Side-chain swaps in a minibinder against a 5-nitroimidazole antibiotic resistance protein

The target is the 5-nitroimidazole antibiotic resistance protein from leotiomyceta.

Target sequence: MSPTAQESSTSGDRGYAKTSLNSVNRYRGRGQYEFQQVHPIVDEAPILHVAFHSSPDQDDFAYPIILPMLGCTGNFQEEQNNDGRRSIYLHGYVSSRIMRLSRKNPASDDDEPSGIPVCVSATLMDGIVLALTPNHHSCNYRSVVAFGHAHIVEDEPERLWAMELITNNLVPDRWRHTRYPNKTELKSTGILRVDIHSASAKVRAGTTGEAREDLKDEAMRKKVWAGVVPSRMVYGTPLPAPTNMFPGMPEYIEDWVEDWNEKAERSMRIQVLVDFQIGA

Starting binder sequence: MTREELRERLQAELRETAERGRDAGLDFFEIGSRLLDVLDAAQAAYPELADVAFEAAREQVQQLMADMKARSGGKITERDLRFQVLFVRRR

Predicted structure:
């Protein structure tokens, strides 16, 4: 008898282990830890927020800093391994505080963490949930919190690869339609790598959650509209820069905008059909 | 056209569309998109019966989820199918 295909569902091989750091304790059913649940949220989010301590060696500066940054997940050593662990690659200015702090702790030993500890957040808003009472209002969302150490990518091949990865994450195929970076630009571009130590996703989808007592109050339910306002990110018509000299509009940009908007709308509409209860 | 006539016609068309999609190996998002095309055509043709068309499409999407779960022997969950439709990046 031939061996059957095995189920590949172990959390260690397929996701981030639950720890006190990444555990989703409030509304535990929303917590998700698999690579394939976490990484797509980071990649789809247009802006990542990176939290860090700006002066870790100064006791009188207690507040963390949060920077909005462009980035996405990747694995330089195993580019085609989309089932395994990944790093988050971030683009920023070389003179920024996070870059300077990351430079103070360069990678010097494979056995020890390098760089500075960070928390990276990604959030996508999928709708507004309008409940019978104010305290049950919520949003539908997909969010990630990822923890790790950020360090400057010094290796030129890895920096170049990351620049292309981040560029194409913004608009597919964009990199090959731009001028290649020169040596000065390649050296001066700040690329951070966050090797993800732990991460989790938190996801809410569906409709309102109501108290049983409120569900029994039919008079009130006839006076208060309850439901979901779905939302999606929509891209508008591309606008050429005042300095643009390219004739017309590149097909890959037009096609991408159209494809994104159509798929986002269909995604939202299918989710409605999955969850919708017909009202009068 | 009556509500019952439209419902029966759409139920048949939606079911056939889902069956062809599964036979072609399409995923939940791809089949769902084709069911939306049927819904859109019906609502354009019979706008006064738009609620009937919507409900027929909703029922078929939910039946599609049940069928895909059953066909997998439980290896594909409702959560897995929901994730197929959450993300625009389908590569």
């Amino acid at each position: 008898m031939s061996p059957t295909a095995q189920e590949s569902s172990t959390s260690g091989d397929r996701g981030y282990a639950k720890t006190s750091l990444n555990s989703v304790n409030r509304y535990r059913g929303r917590g998700q830890y698999e690579f394939q649940q976490v990484h797509p949220i980071v990649d789809e989010a247009p802006i990542l927020h990176v939290a860090f301590h700006s002066s870790p060696d100064q006791d009188d500066f207690a507040y963390p800093i949060i920077l909005p940054m462009l980035g996405c997940t990747g694995n330089f050593q195993e580019e085609q391994n989309n089932d395994g662990r990944r790093s988050i690659y971030l683009h920023g200015y070389v003179s920024s505080r996070i870059m300077r702090l990351s430079r103070k702790n360069p990678a010097s030993d494979d056995d020890e963490p390098s760089g500075i500890p960070v928390c990276v957040s990604a959030t996508l808003m999928d709708g507004i949930v309008l409940a019978l009472t104010p305290n049950h209002h919520s949003c539908n969302y997909r969010s990630v919190v990822a923890f790790g150490h950020a360090h400057i990518v010094e290796d030129e091949p890895e920096r170049l690869w990351a620049m292309e990865l981040i560029t194409n994450n913004l608009v597919p195929d964009r990199w090959r339609h731009t001028r290649y970076p020169n040596k000065t630009e390649l050296k001066s571009t700040g690329i951070l790598r966050v090797d993800i130590h732990s991460a989790s996703a938190k996801v809410r989808a569906g409709t309102t959650g109501e108290a049983r007592e409120d569900l029994k109050d039919e008079a009130m339910r006839k006076k208060v509209w309850a439901g979901v306002v779905p939302s999606r990110m929509v891209y508008g018509t591309p606008l050429p820069a005042p300095t643009n000299m390219f004739p017309g509009m590149p097909e890959y940009i037009e096609d991408w905008v159209e494809d994104w908007n159509e798929k986002a709308e269909r995604s939202m509409r299918i989710q409605v059909l999955v969850d919708f209860q017909i009202g009068a | 056209m009556t509500r019952e006539e439209l419902r029966e016609r759409l139920q048949a068309e939606l079911r056939e569309t889902a069956e062809r999609g599964r036979d072609a190996g399409l995923d939940f998002f791809e089949i769902g998109s084709r069911l939306l095309d049927v819904l859109d055509a019906a609502q354009a043709a019979y706008p006064e019966l738009a609620d009937v068309a919507f409900e027929a499409a909703r029922e078929q999407v939910q039946q599609l989820m049940a069928d895909m779960k059953a066909r997998s022997g439980g290896k594909i969950t409702e959560r897995d199918l929901r994730f197929q439709v959450l993300f625009v990046r389908r590569r």

All structures and binding effects described here are computed predictions, not measurements.

The first candidate carries Ser33Leu in the binder's second helix, where serine rests against target Arg266 and makes a backbone hydrogen bond to it. For this swap, predicted binding is lower, and the starting design remains the parent, the best design so far. Leucine keeps both contacts, but binder Phe29 loses target Lys263 and Arg266, so the larger side chain may disturb its neighbour's fit.

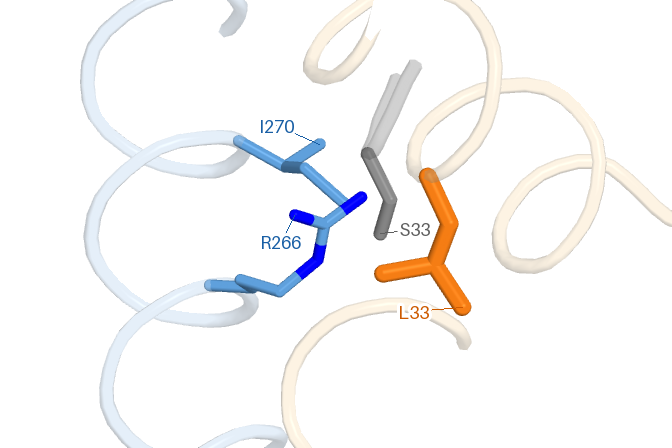
Ser33Leu beside target Arg266 and Ile270, with the old side chain gray, the new one orange and target residues blue. Only one of the repeated predictions is pictured each time, with dashes for its possible hydrogen bonds; the text counts only contacts that most of the models share.

Asp40Pro/Phe54Lys alters the binder's second and third helices. Asp40 forms a salt bridge with target Arg269, and Phe54 covers target Val272, Leu273, Phe276 and Ile278. The pair yields a binder predicted to grip far less firmly than the parent. Proline makes no lasting contact, and lysine only grazes Val272 and Leu273. A lost salt bridge, a helix strained by proline and a charge beside a hydrophobic patch could all contribute.

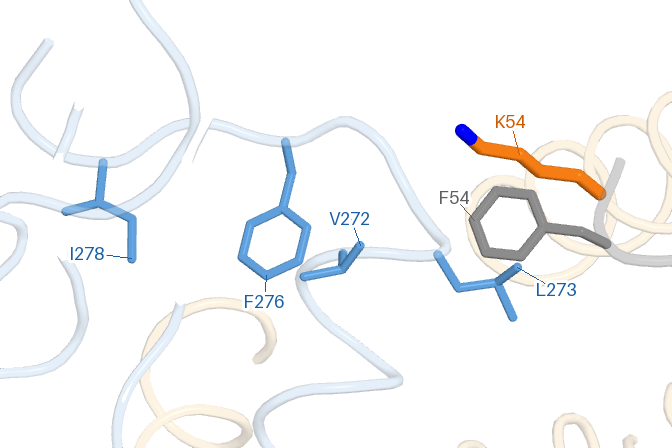
Phe54Lys with target Val272, Leu273, Phe276 and Ile278.

Arg58Trp/Arg82Leu replaces two binder arginines. Arg58, in the third helix, lies against target Leu273 and Phe276, while Arg82, in the fourth, pairs with target Asp275. Following these swaps, the modelled complex is more stable, and this candidate becomes the parent. Trp58 meets Leu273 and Asp275, and Leu82 reaches target Val274 and Ile278. Nonpolar side chains plausibly suit this largely hydrophobic stretch, though this comparison cannot divide the credit.

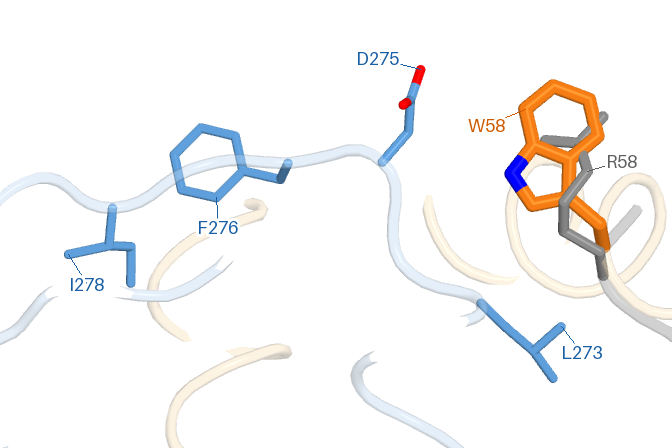
Arg58Trp with target Leu273, Asp275, Phe276 and Ile278.

Phe54Gln changes a binder ring that, in the new parent, touches target Val272 and Leu273. For this swap, computed binding is lower, and phenylalanine stays. Glutamine only brushes Leu273, probably because a polar amide covers these aliphatic side chains less well than a broad nonpolar ring.

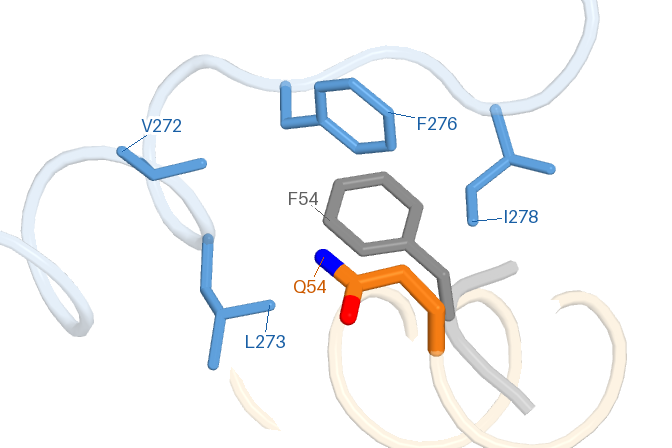
Phe54Gln with target Val272, Leu273, Phe276 and Ile278.

Leu39Ser alters a residue of the binder's second helix that has only a glancing contact with target Arg269. It yields a binder expected to hold less firmly than the parent. Serine has no stable contact with the target, but so small a loss hardly explains the result. Leucine may support the binder's own fold, since it favors a helix more than serine does.

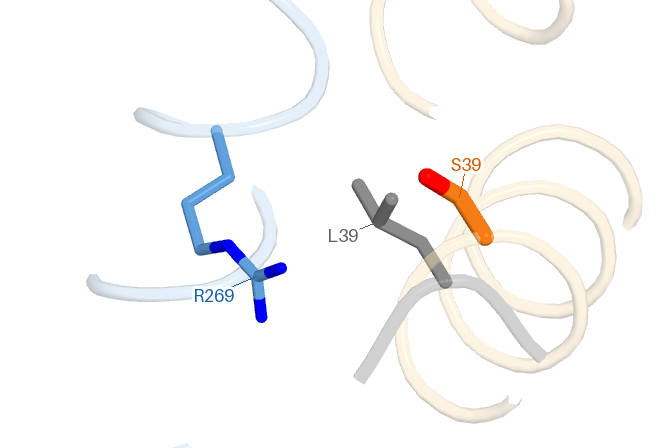
Leu39Ser near target Arg269.

Leu86Tyr/Phe87Asn spans the end of the binder's fourth helix and the loop after it. Leu86 touches target Gln271 and makes a backbone hydrogen bond to target Arg142, while Phe87 rests on target Gln37, Ile41 and Arg142. Following the pair, the complex is predicted to be about equally stable, and the parent is kept. Tyr86 lacks the hydrogen bond but contacts target Arg142, Val203 and Gln271, and Asn87 meets target Pro40. Gains and losses may cancel, or both positions may be tolerant.

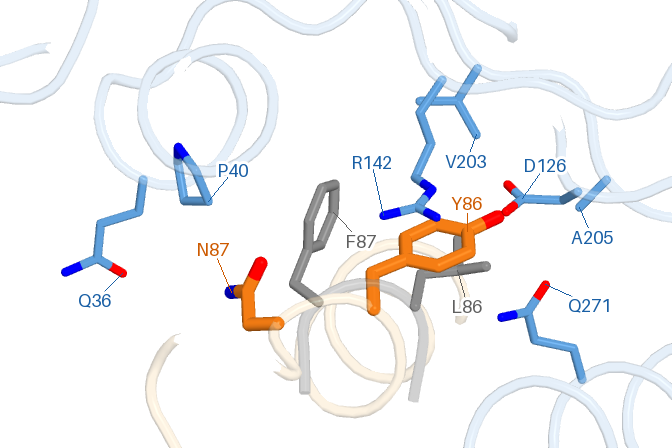
Leu86Tyr/Phe87Asn with target Gln36, Pro40, Asp126, Arg142, Val203, Ala205 and Gln271.

Leu82Arg restores the binder's starting arginine where leucine touches target Val274 and Ile278, leaving Trp58 in place. For this swap, predicted binding is lower. The salt bridge to target Asp275 returns, but the binder shifts on the target and several other contacts rearrange. This isolates Leu82 as useful alongside Trp58, and it is retained. A compact nonpolar side chain seems to be worth more here than the charge pair.

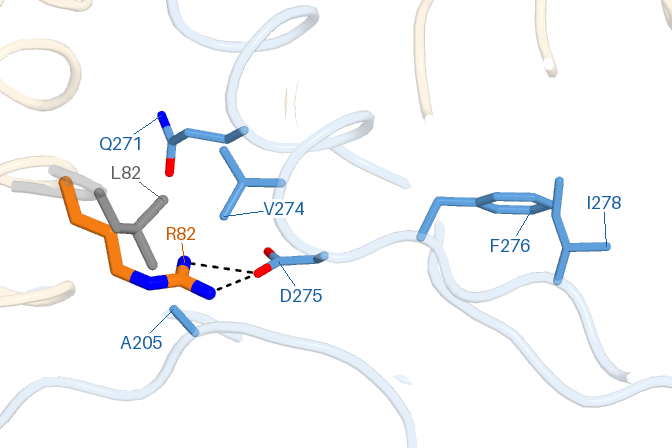
Leu82Arg with target Ala205, Gln271, Val274, Asp275, Phe276 and Ile278.

Arg89Phe lies in the binder's terminal loop. Arginine contacts target Trp260 and Ala264 and forms a salt bridge with target Glu44, while sitting near the like charge of target Arg142. The swap yields a binder predicted to grip far less firmly than the parent. It cannot be placed reliably on the target, so its contacts are unknown. A wholly nonpolar ring may be a poor match for a site bordered by charges.

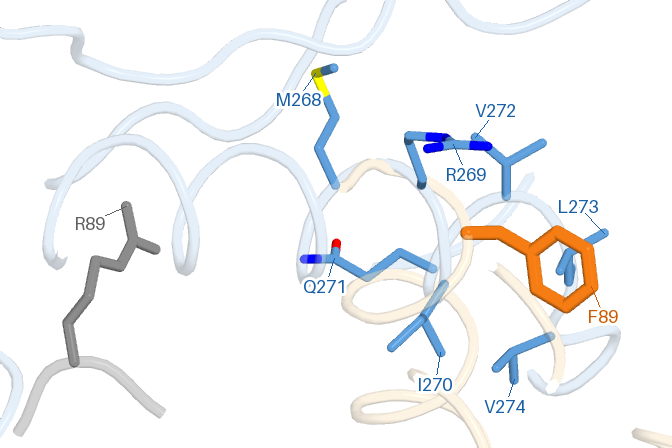
Arg89Phe, with the variant laid onto the parent's pose and target residues Met268 through Val274 drawn.

Phe29Leu changes a ring in the binder's second helix that lies along target Lys263, Arg266, Ser267 and Ile270. Following this swap, the modelled complex is far less stable, and the parent stands. No dependable bound arrangement emerges. Since leucine is also hydrophobic, the size and flat shape of the ring probably matter.

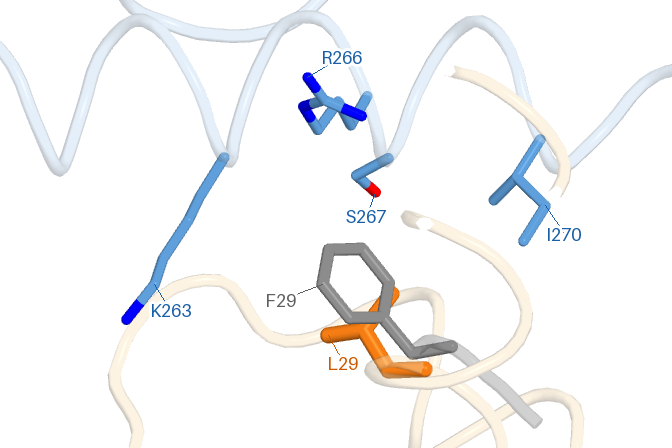
Phe29Leu with target Lys263, Arg266, Ser267 and Ile270.

Phe29Val/Leu82Ala shortens two binder side chains, the ring lying along that target helix and the leucine touching target Val274 and Ile278. For this pair, computed binding is far lower, and neither swap is kept. The binder's position is too uncertain to assign contacts. Losing the ring could be enough, given Phe29Leu, but the effect of Ala82 cannot be separated out.

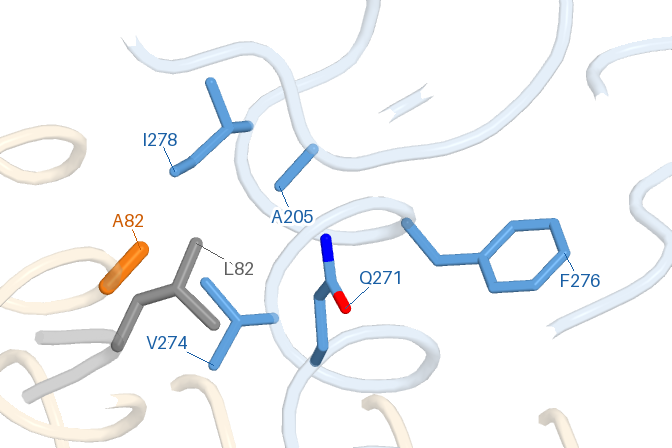
Leu82Ala with target Ala205, Gln271, Val274, Phe276 and Ile278.

Phe29Thr puts a small, branched, polar residue where the binder's ring meets target Lys263, Arg266, Ser267 and Ile270. It yields a binder expected to hold far less firmly than the parent. Threonine keeps only a faint contact with Ile270, and is apparently too short to cover this face of the target helix.

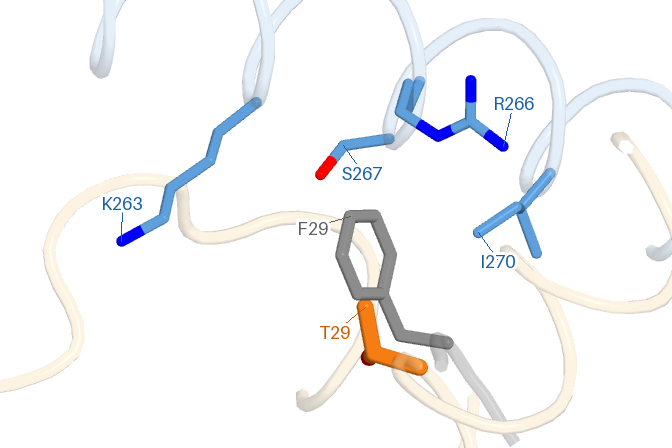
Phe29Thr with target Lys263, Arg266, Ser267 and Ile270.

Arg89His replaces the binder arginine that pairs with target Glu44, touches target Trp260 and Ala264, and lies near target Arg142. Following this swap, the predicted complex is more stable, and the candidate becomes the parent. Histidine gives up the salt bridge but still contacts Glu44, Trp260 and Ala264, and adds target Lys263. Being mostly neutral, it probably eases repulsion from Arg142, while its ring is smaller and more polar than that of phenylalanine, which fares badly here.

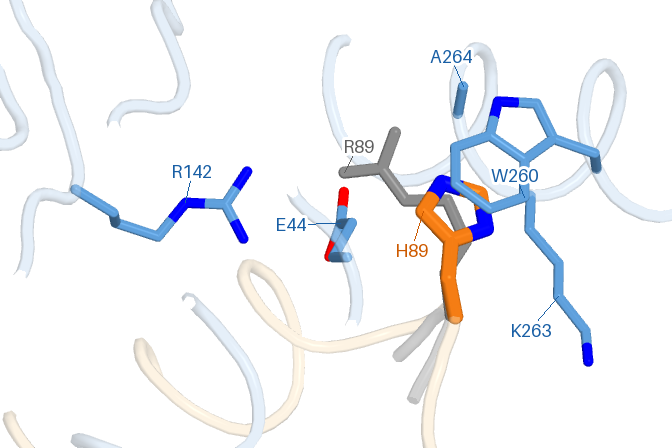
Arg89His with target Glu44, Arg142, Trp260, Lys263 and Ala264.

Trp58Ala trims to a methyl group the binder side chain that rests on target Leu273 and Asp275. For this swap, predicted binding is higher, and it joins Leu82 and His89 in a new parent. Alanine touches target Leu273 and Phe276. Nearby, binder Phe54 regains Phe276, binder Ala57 reaches Leu273, and binder Glu55 hydrogen bonds to the backbone of target Gly279. A small residue likely lets the target's tail settle along the third helix, so tryptophan need not have caused the earlier gain from Arg58Trp/Arg82Leu.

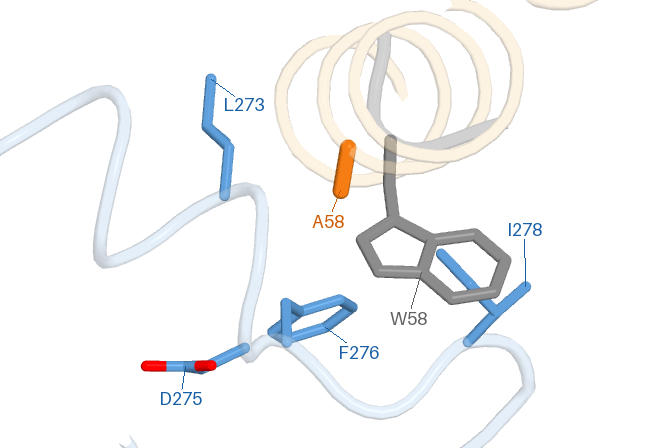
Trp58Ala with target Leu273, Asp275, Phe276 and Ile278.

Phe87Asp places an acid in the binder's terminal loop, where the ring now lies on target Pro40, Ile41 and Arg142. It yields a binder predicted to grip about as firmly as the parent, which is kept. Aspartate retains Pro40 and sits near the like charge of target Glu44, while binder Arg90 loses hydrogen bonds to target Asp43 and Asn169. These contacts do not explain the even outcome, though it agrees with the tolerance seen for Leu86Tyr/Phe87Asn.

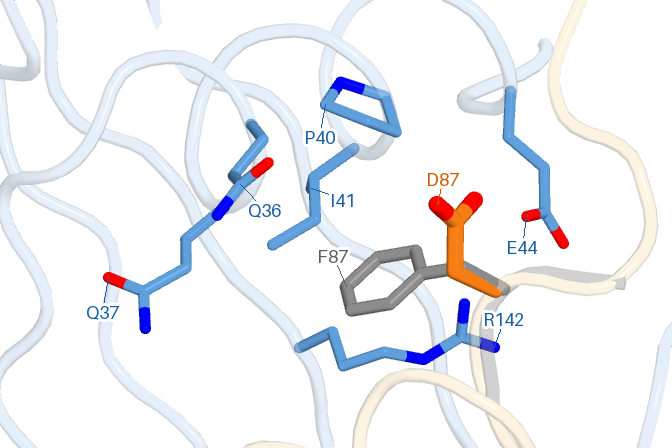
Phe87Asp with target Gln36, Gln37, Pro40, Ile41, Glu44 and Arg142.

Asp37Trp exchanges an acid in the binder's second helix, salt-bridged to target Arg266, for a large aromatic residue. Following this swap, the computed complex is far less stable, and aspartate stays. The binder shifts, tryptophan only skims target Val274, and binder Ser33 loses its backbone hydrogen bond to Arg266. The charge pair probably helps position the helix, although the added bulk may also be to blame.

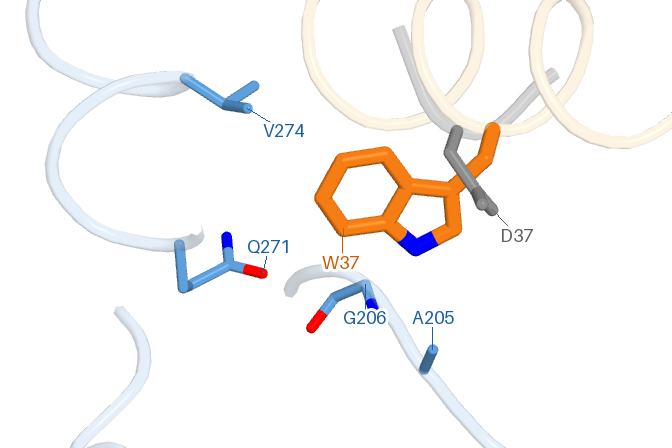
Asp37Trp, with the parent laid onto the new pose and target Ala205, Gly206, Gln271 and Val274 drawn.

Phe29Tyr/Glu59His adds a hydroxyl to the binder ring on target Lys263, Arg266, Ser267 and Ile270, and replaces a third-helix glutamate that touches target Ile278. For this pair, predicted binding is about steady, and the parent is unchanged. Tyr29 keeps Arg266 and Ile270, and His59 still meets Ile278. Retaining an aromatic ring likely preserves the important packing at position 29, though the two swaps could offset each other.

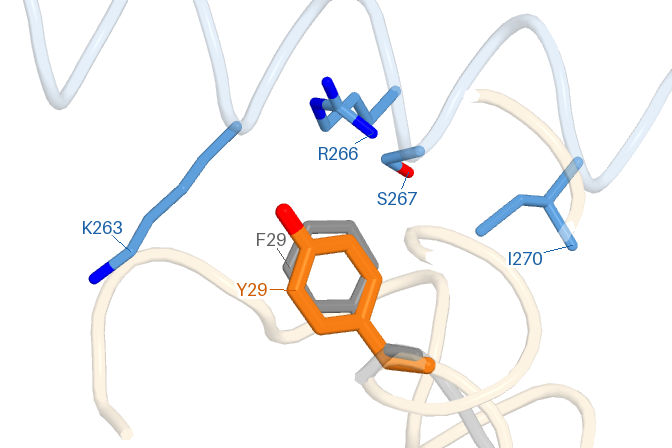
Phe29Tyr with target Lys263, Arg266, Ser267 and Ile270.

The best design overall differs from the start by Arg58Ala/Arg82Leu/Arg89His. It is predicted to bind far better than the start, with a confidently modelled interface.

Final binder sequence: MTREELRERLQAELRETAERGRDAGLDFFEIGSRLLDVLDAAQAAYPELADVAFEAAAEQVQQLMADMKARSGGKITERDLLFQVLFVHRR

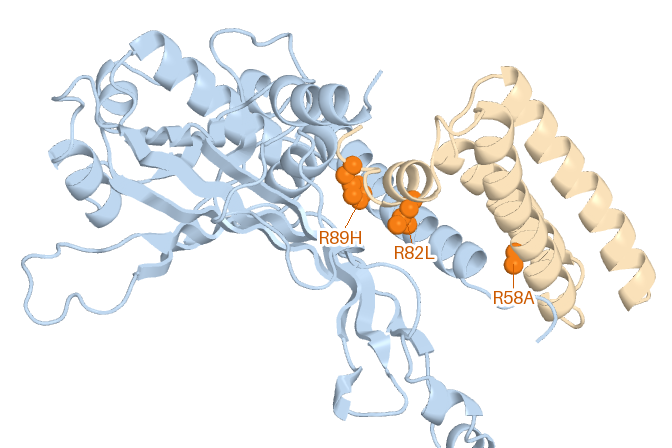
The whole final complex, with the target pale blue, the binder pale orange and the side chains of Arg58Ala/Arg82Leu/Arg89His as orange spheres.

The predictions favor a binder that covers the target from Lys263 through its hydrophobic tail. On the binder's second helix, that means an aromatic ring at position 29, lying against target Arg266 and Ile270, and aspartate at 37 to pair with Arg266. Serine is preferred to leucine at 33, and leucine to serine at 39. Binder Asp40 pairs with target Arg269 and is sensible to keep, although it is never changed alone.

Facing the target's tail, the predictions favor phenylalanine at binder position 54, alanine over tryptophan at 58, and leucine over arginine at 82, although Leu82 rests on target Ala205 in the final model. At binder position 89, histidine's small polar ring is the best of the residues tried beside target Glu44 and Trp260. Binder Phe28, Leu36, Val61, Gln62, Met65 and Val85 also line the interface but are untested. Position 87 appears tolerant, as do 59 and 86 on the weaker evidence of paired swaps.

The changes to avoid, by these predictions, are nonaromatic residues at binder position 29, tryptophan at 37, polar or charged residues at 54, phenylalanine at 89, and probably proline within the second helix.